A glutamate on one helix of the target, a cyclase from Actinomycetota, forms a salt bridge with an arginine of the starting antibody Fv. The rest of the site spans helices and loops that mix nonpolar and polar side chains.

Target sequence, possibly one domain of the protein: MAFILGIFDTKDYETWKQMFDSDPAGRKEAATRHRVFRGVDNPNEVFVSVEFPSVEAAETFRERLLASGALANVTVEKEPTLAELVDETSY

Starting design: VH: EVQLEESGGGLVTPGGSLRLSCAASGYSLRNAFLSWVRQTPEKRLEWVAFIIRRGSFTSYPDTVKGRFTISRDDAKNTLYLQMSSLQSEDTAMYYCTRVYNGGMDYWGRGTTLTVSS VL: QAVVTQESALTTSPGETVTLTCRSSTGAVTIGYFPNWVQEKPDHLFTGLIGATSNRAAGVPVRFSGSLIGGKAALTITGAQTEDEAIYFCALGSGFRTVFGGGTKLTVL

The structures and binding outcomes here are all predictions, with no measurements behind them. HC and LC mark the binder's heavy and light chains, each numbered sequentially. Every round modifies the parent sequence, the best design up to that point, and replacements carry forward only where stated.

## Round 1: LC position 94

True or false: relative to the parent sequence, LC S94H is predicted to favor binding.

Result: False; predicted binding is about the same. In CDR-L3, Ser94 rests against target Pro24 and hydrogen-bonds to its backbone. Histidine only grazes target Ser22 and Pro24, and LC Phe96 leaves target Ala25. These losses apparently cost little.

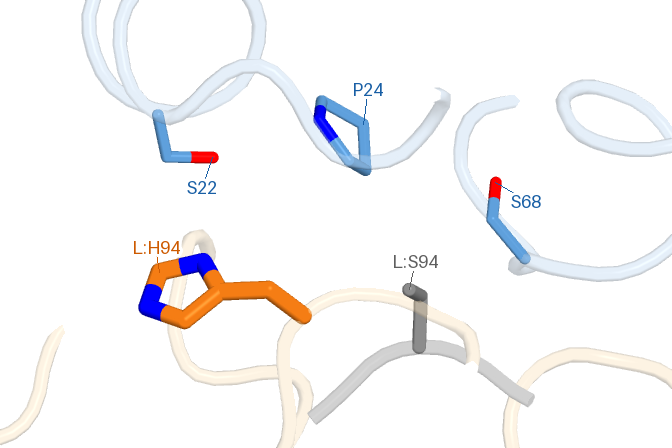
LC S94H near target Ser22, Pro24 and Ser68, with the old side chain gray, the new one orange and target residues blue. Only one of the repeated predictions is pictured each time, with dashes for its possible hydrogen bonds; the text goes by what most predictions agree on, which may be fewer bonds.

## Round 2: HC positions 53 and 99

Is HC R53K + V99I predicted to be affinity-enhancing, affinity-reducing or affinity-neutral?

Result: Strongly affinity-reducing in the model. Arg53 in CDR-H2 lies against target Glu63 and forms the salt bridge, while Val99 in CDR-H3 brushes target Ala67. The variant cannot be placed reliably. Lysine keeps the charge but may miss arginine's reach, or isoleucine may crowd the interface.

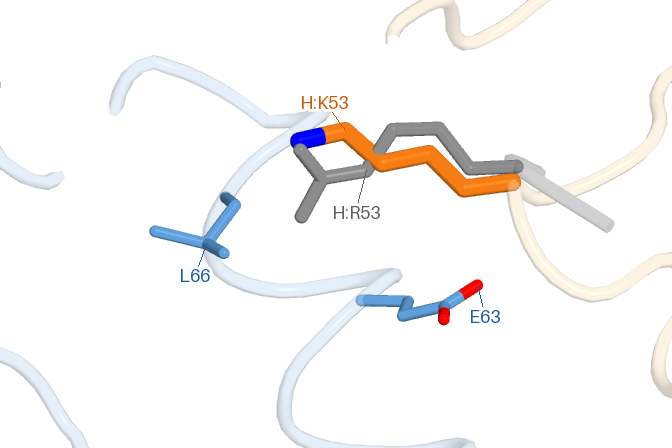
HC R53K beside target Glu63 and Leu66.

## Round 3: HC position 33

Does HC F33W sacrifice predicted binding strength?

Result: Yes, predicted strength falls sharply. Phe33 in CDR-H1 covers target Glu63, Leu66 and Ala67. Tryptophan yields no trustworthy complex, possibly because its larger ring does not fit against this helix.

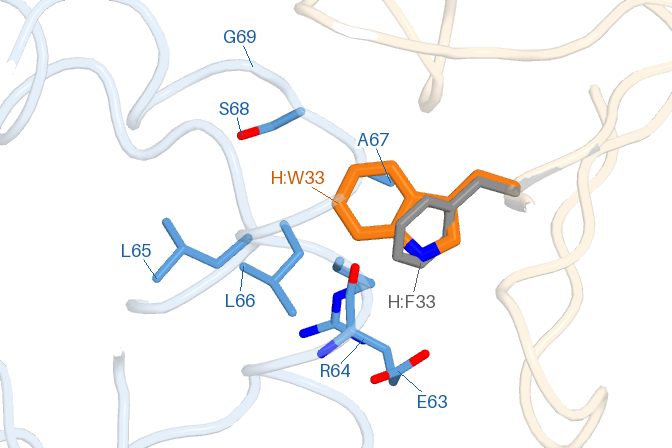
HC F33W laid onto the parent's pose, along target Glu63 through Gly69.

## Round 4: LC position 31

Does LC I31V strengthen modelled binding?

Result: Yes, modelled binding strengthens. Ile31 in CDR-L1 contacts target Thr15 and Met19, and valine keeps both while adding Gln18. HC Asn101 and LC Asn55 also settle against target Ala72, with Asn55 hydrogen-bonding to its backbone. The shorter side chain may let the Fv seat better. LC I31V joins the parent sequence.

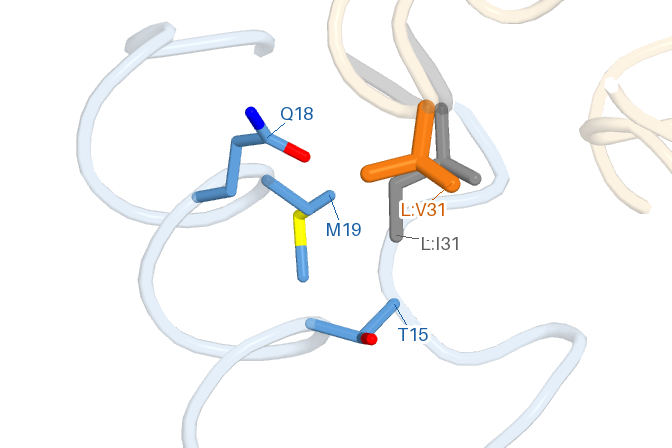
LC I31V with target Thr15, Gln18 and Met19.

## Round 5: LC positions 34 and 95

What is the expected affinity change for LC F34V + G95Q?

Result: An increase is expected. Phe34 in CDR-L1 touches target Met19, Pro24 and Ser68 through Ala70, whereas valine retains only Met19. Position 95 in CDR-L3 has no lasting contact as glycine or glutamine. The contacts do not explain the gain, and neither replacement can be credited alone. Both carry forward.

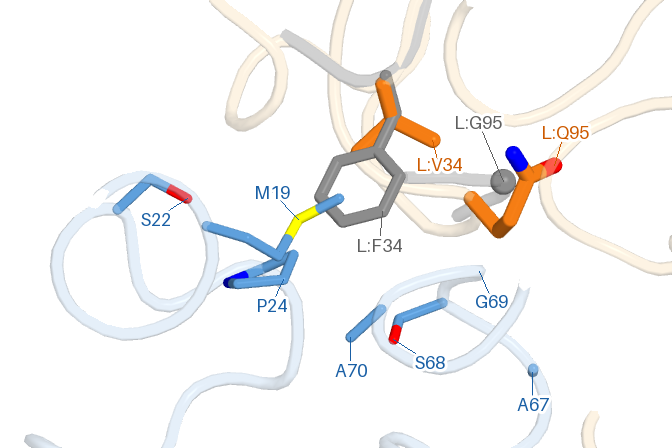
LC F34V + G95Q near target Met19, Pro24 and Ala67 through Ala70.

## Round 6: HC position 57

True or false: HC F57E is predicted to favor binding.

Result: False; it is predicted to disfavor binding. Phe57 in CDR-H2 lies across target Thr60 and Arg64. Glutamate trades that packing for a salt bridge to Arg64, and HC Gly102 gains a backbone hydrogen bond with target Ala67. The charge pair, which competes with water, probably repays less than the ring provides.

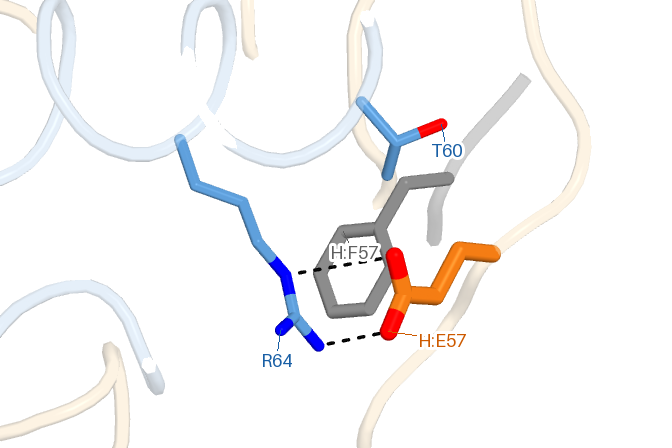
HC F57E beside target Thr60 and Arg64.

## Round 7: LC position 31

In the model, is LC V31I affinity-enhancing, affinity-reducing or affinity-neutral?

Result: Affinity-reducing, by a wide computed margin. Restoring isoleucine keeps target Thr15 and Met19 but gives up Gln18. Hydrogen bonds from LC Ala52 to target Asn73 and from LC Asn55 to target Ala72 also disappear. As round 4 suggests, one extra carbon here may shift the light chain's fit.

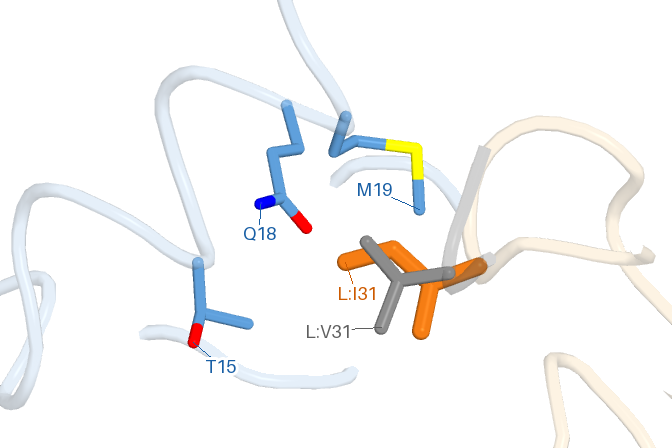
LC V31I with target Thr15, Gln18 and Met19.

## Round 8: HC position 52

Is HC I52P expected to sacrifice binding strength?

Result: Yes, a large loss is expected. This CDR-H2 position touches target Glu63 as either residue. HC Arg54 gains packing and a hydrogen bond there, but HC Phe33 and Arg53 stop packing against Glu63, and HC Asn101 leaves target Ala72. Proline restricts the backbone and plausibly reshapes the loop.

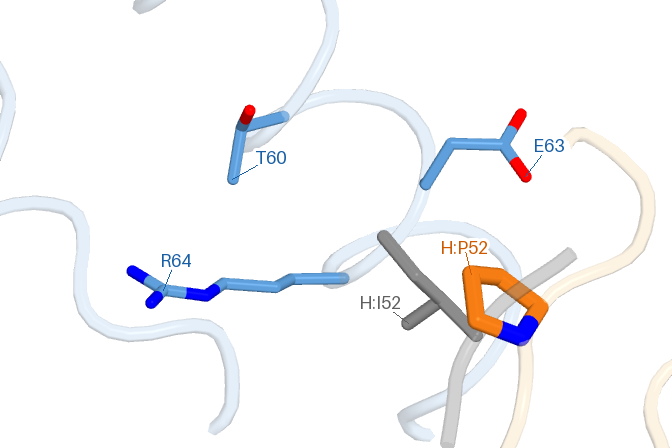
HC I52P near target Thr60, Glu63 and Arg64.

## Round 9: HC position 101 and LC position 55

Does HC N101Y + LC N55V strengthen predicted binding?

Result: No, predicted binding stays about the same. Tyrosine in CDR-H3 keeps asparagine's contact with target Ala72. Valine in CDR-L2 loses the hydrogen bond to that residue and only skims it and Asn73, while LC Val31 leaves target Gln18. This edge may be tolerant, or the replacements may offset each other.

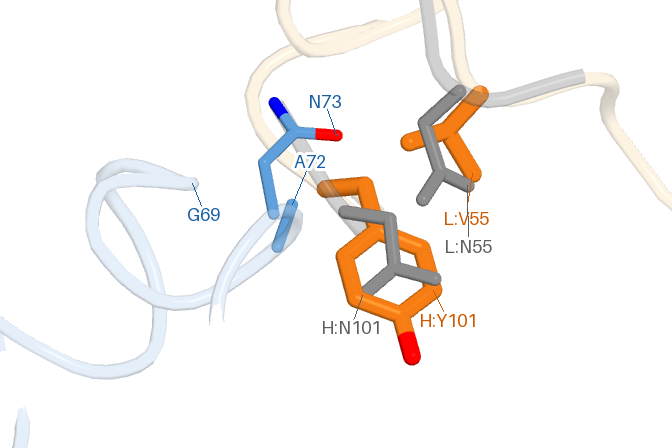
HC N101Y + LC N55V around target Gly69, Ala72 and Asn73.

## Round 10: HC position 50

What affinity change is expected for HC F50K?

Result: A large predicted decrease. Phe50 in CDR-H2 presses on target Ala67, but lysine finds no stable partner. The light chain gains hydrogen bonds to target Ser22 and Asp23, while contacts with target Gln18 and Ala72 are lost. A flexible, charged side chain probably suits alanine's methyl group poorly.

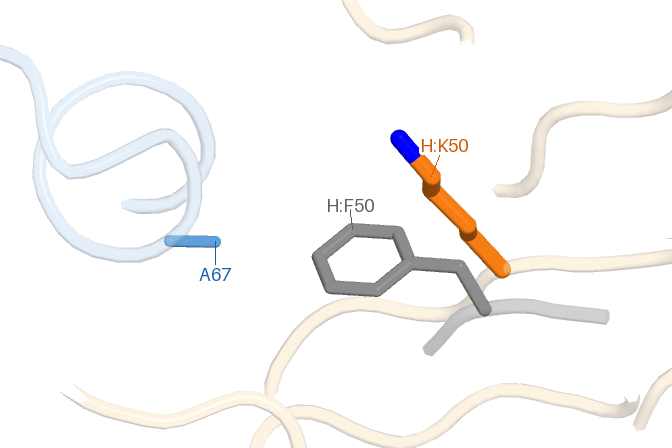
HC F50K beside target Ala67.

## Round 11: HC position 33

True or false: HC F33I would favor binding in the model.

Result: False; modelled binding weakens. Isoleucine keeps target Leu66 and Ala67 but misses Glu63. HC Val99 and Gly102 gain contacts with target Ala67, and LC Arg97 forms a salt bridge with target Glu29, yet contacts with target Gln18, Ala72 and Asn73 drop away. Nonpolar character alone seems insufficient here.

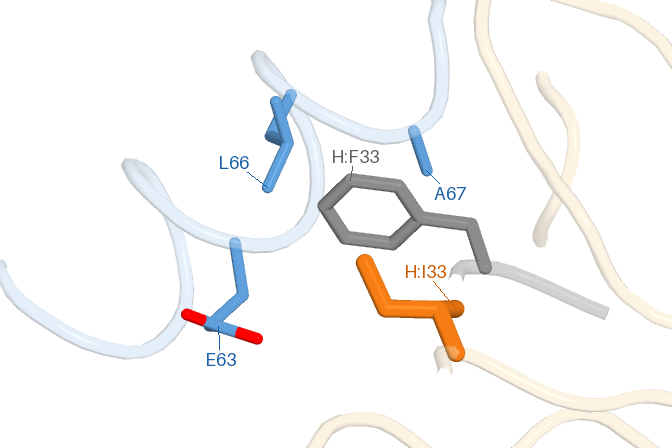
HC F33I with target Glu63, Leu66 and Ala67.

## Round 12: HC positions 50 and 102

Is HC F50L + G102D expected to enhance, reduce or preserve affinity?

Result: It greatly reduces predicted affinity. HC Phe50 contacts target Ala67, and Gly102 in CDR-H3 just reaches target Ser68 and Gly69. The variant has no dependable binding geometry. Losing the ring, pushing a charge toward the target, or both could be responsible.

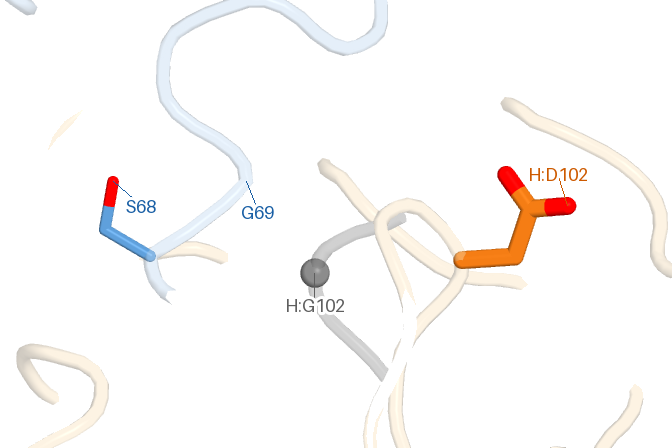
HC G102D laid onto the parent's pose, near target Ser68 and Gly69.

## Round 13: LC position 94

Does LC S94N sacrifice computed binding strength?

Result: No, computed strength improves. In this parent, Ser94 only grazes target Pro24. Asparagine hydrogen-bonds to the backbone of target Ser22, so its amide seems to offer a reach and geometry that serine and histidine lack. LC S94N enters the parent sequence.

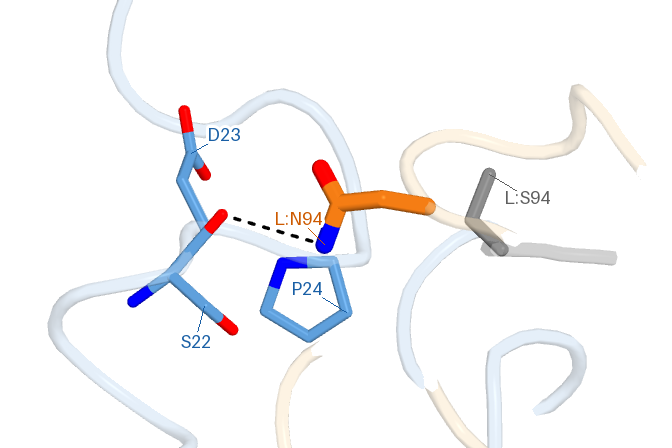
LC S94N beside target Ser22, Asp23 and Pro24.

## Round 14: HC positions 54 and 102

Is HC R54S + G102A predicted to strengthen binding?

Result: No, predicted binding hardly changes. Arg54 in CDR-H2 has no persistent contact, and serine merely brushes target Glu63. HC Ala102 makes a backbone hydrogen bond with target Ala67, HC Arg53 adds one to Glu63, and LC Ala52 meets target Gly69. LC Val34 loses target Met19, perhaps cancelling those gains.

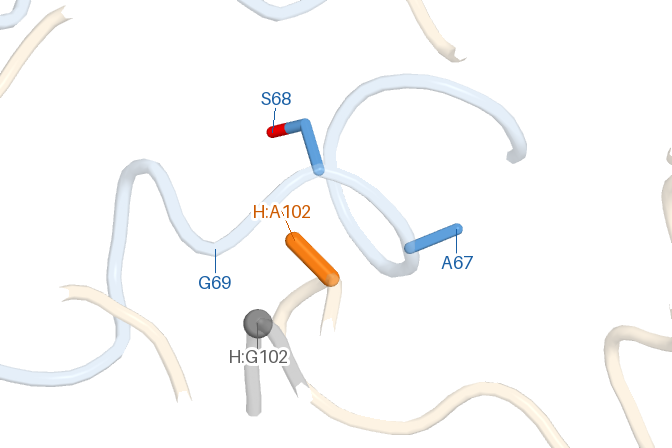
HC G102A near target Ala67, Ser68 and Gly69.

## Round 15: HC position 33 and LC position 94

What is the expected affinity change for HC F33Q + LC N94H?

Result: A decrease is expected. Glutamine keeps target Ala67 but loses Leu66. Histidine gives up the hydrogen bond to target Ser22, lightly touching it and Asp23. CDR-L1 also sheds contacts with target Thr15, Gln18 and Met19. Either replacement could contribute.

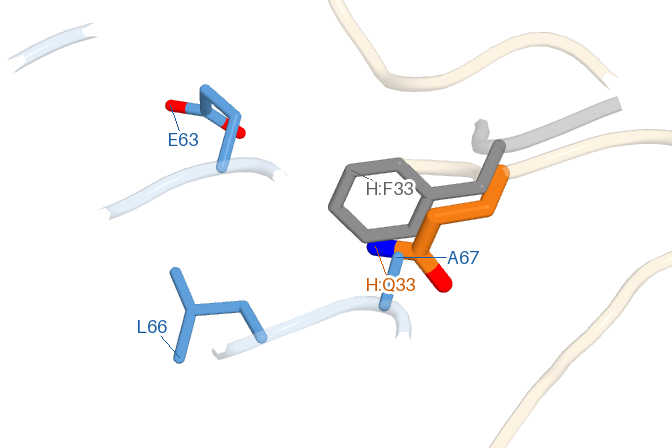
HC F33Q with target Glu63, Leu66 and Ala67.

## Round 16: HC position 102

True or false: HC G102A alone is predicted to favor binding.

Result: False; predicted binding is essentially unaffected. Glycine skims target Ser68 and Gly69, whereas alanine makes a backbone hydrogen bond with Ala67. Again LC Ala52 gains target Gly69 and LC Val34 loses target Met19. The match with round 14 suggests that HC R54S matters little.

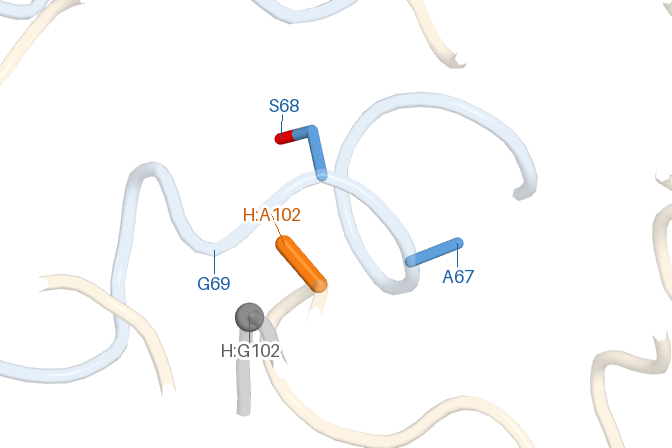
HC G102A beside target Ala67, Ser68 and Gly69.

## Round 17: HC positions 33 and 56

Is HC F33M + S56T modelled as affinity-enhancing, affinity-reducing or affinity-neutral?

Result: Severely affinity-reducing, by prediction. HC Phe33 rests on target Leu66 and Ala67, and Ser56 in CDR-H2 hydrogen-bonds to target Thr60. The variant's placement is too uncertain to give contacts. Loss of the ring is a plausible cause, although threonine's added methyl group cannot be excluded.

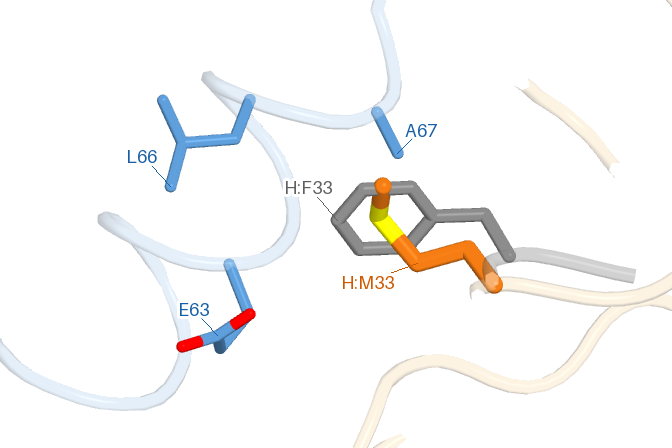
HC F33M near target Glu63, Leu66 and Ala67.

## Round 18: LC position 33

Does LC Y33D sacrifice predicted binding strength?

Result: Yes, predicted strength drops. Neither tyrosine nor aspartate at this CDR-L1 position consistently touches the target, so the contacts offer no explanation. Tyrosine may support the loop's shape.

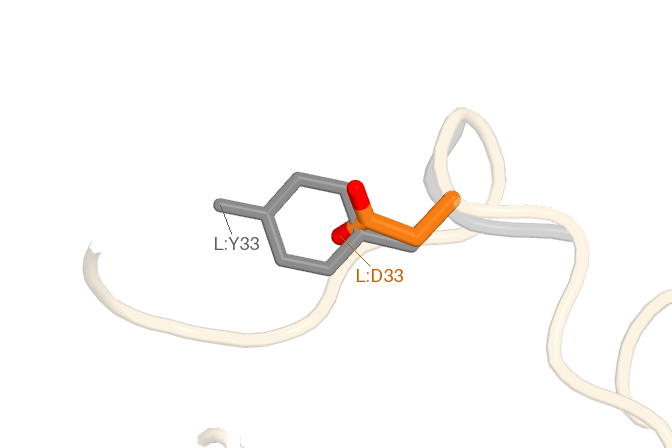
LC Y33D, with no target residue close enough to draw.

## What the predictions favor

The best design combines LC I31V + F34V + S94N + G95Q. It is predicted to bind far better than the starting design, with a confidently modelled interface.

Final design: VH: EVQLEESGGGLVTPGGSLRLSCAASGYSLRNAFLSWVRQTPEKRLEWVAFIIRRGSFTSYPDTVKGRFTISRDDAKNTLYLQMSSLQSEDTAMYYCTRVYNGGMDYWGRGTTLTVSS VL: QAVVTQESALTTSPGETVTLTCRSSTGAVTVGYVPNWVQEKPDHLFTGLIGATSNRAAGVPVRFSGSLIGGKAALTITGAQTEDEAIYFCALGNQFRTVFGGGTKLTVL

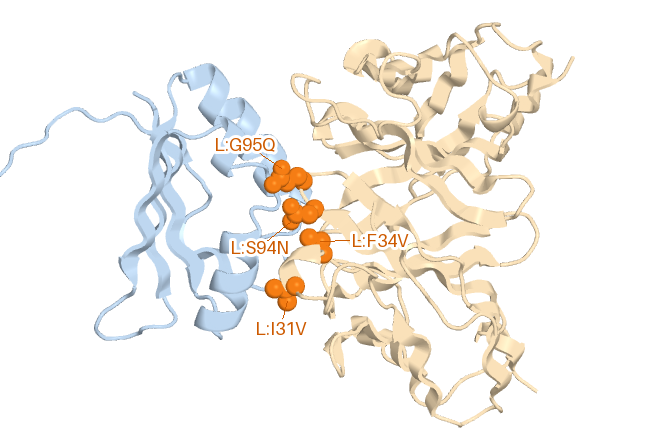
The final complex, with the target pale blue, the binder pale orange and side chains that differ from the start as orange spheres.

On the heavy chain, the predictions favor keeping the residues that face the target helix from Thr60 to Ser68. These are Phe33 and Phe50 over target Ala67, Phe57 against target Arg64, and Ile52 and Arg53 at target Glu63, although Arg53 is never varied alone.

On the light chain, they favor a compact valine at position 31 against target Thr15, Gln18 and Met19, and an asparagine at 94 that bonds to the backbone of target Ser22. LC Val34 and Gln95 are supported as a pair: in the final model, the valine contacts target Met19 and the glutamine hydrogen-bonds to the backbone of target Asp23 and Pro24.

The predictions argue against replacing the heavy chain's contacting phenylalanines, whether with a charge at 50 or 57 or a different nonpolar shape at 33. They also disfavor proline at HC 52, isoleucine at LC 31 and aspartate at LC 33. A new hydrogen bond or salt bridge offers no assured predicted gain when packing is lost in exchange.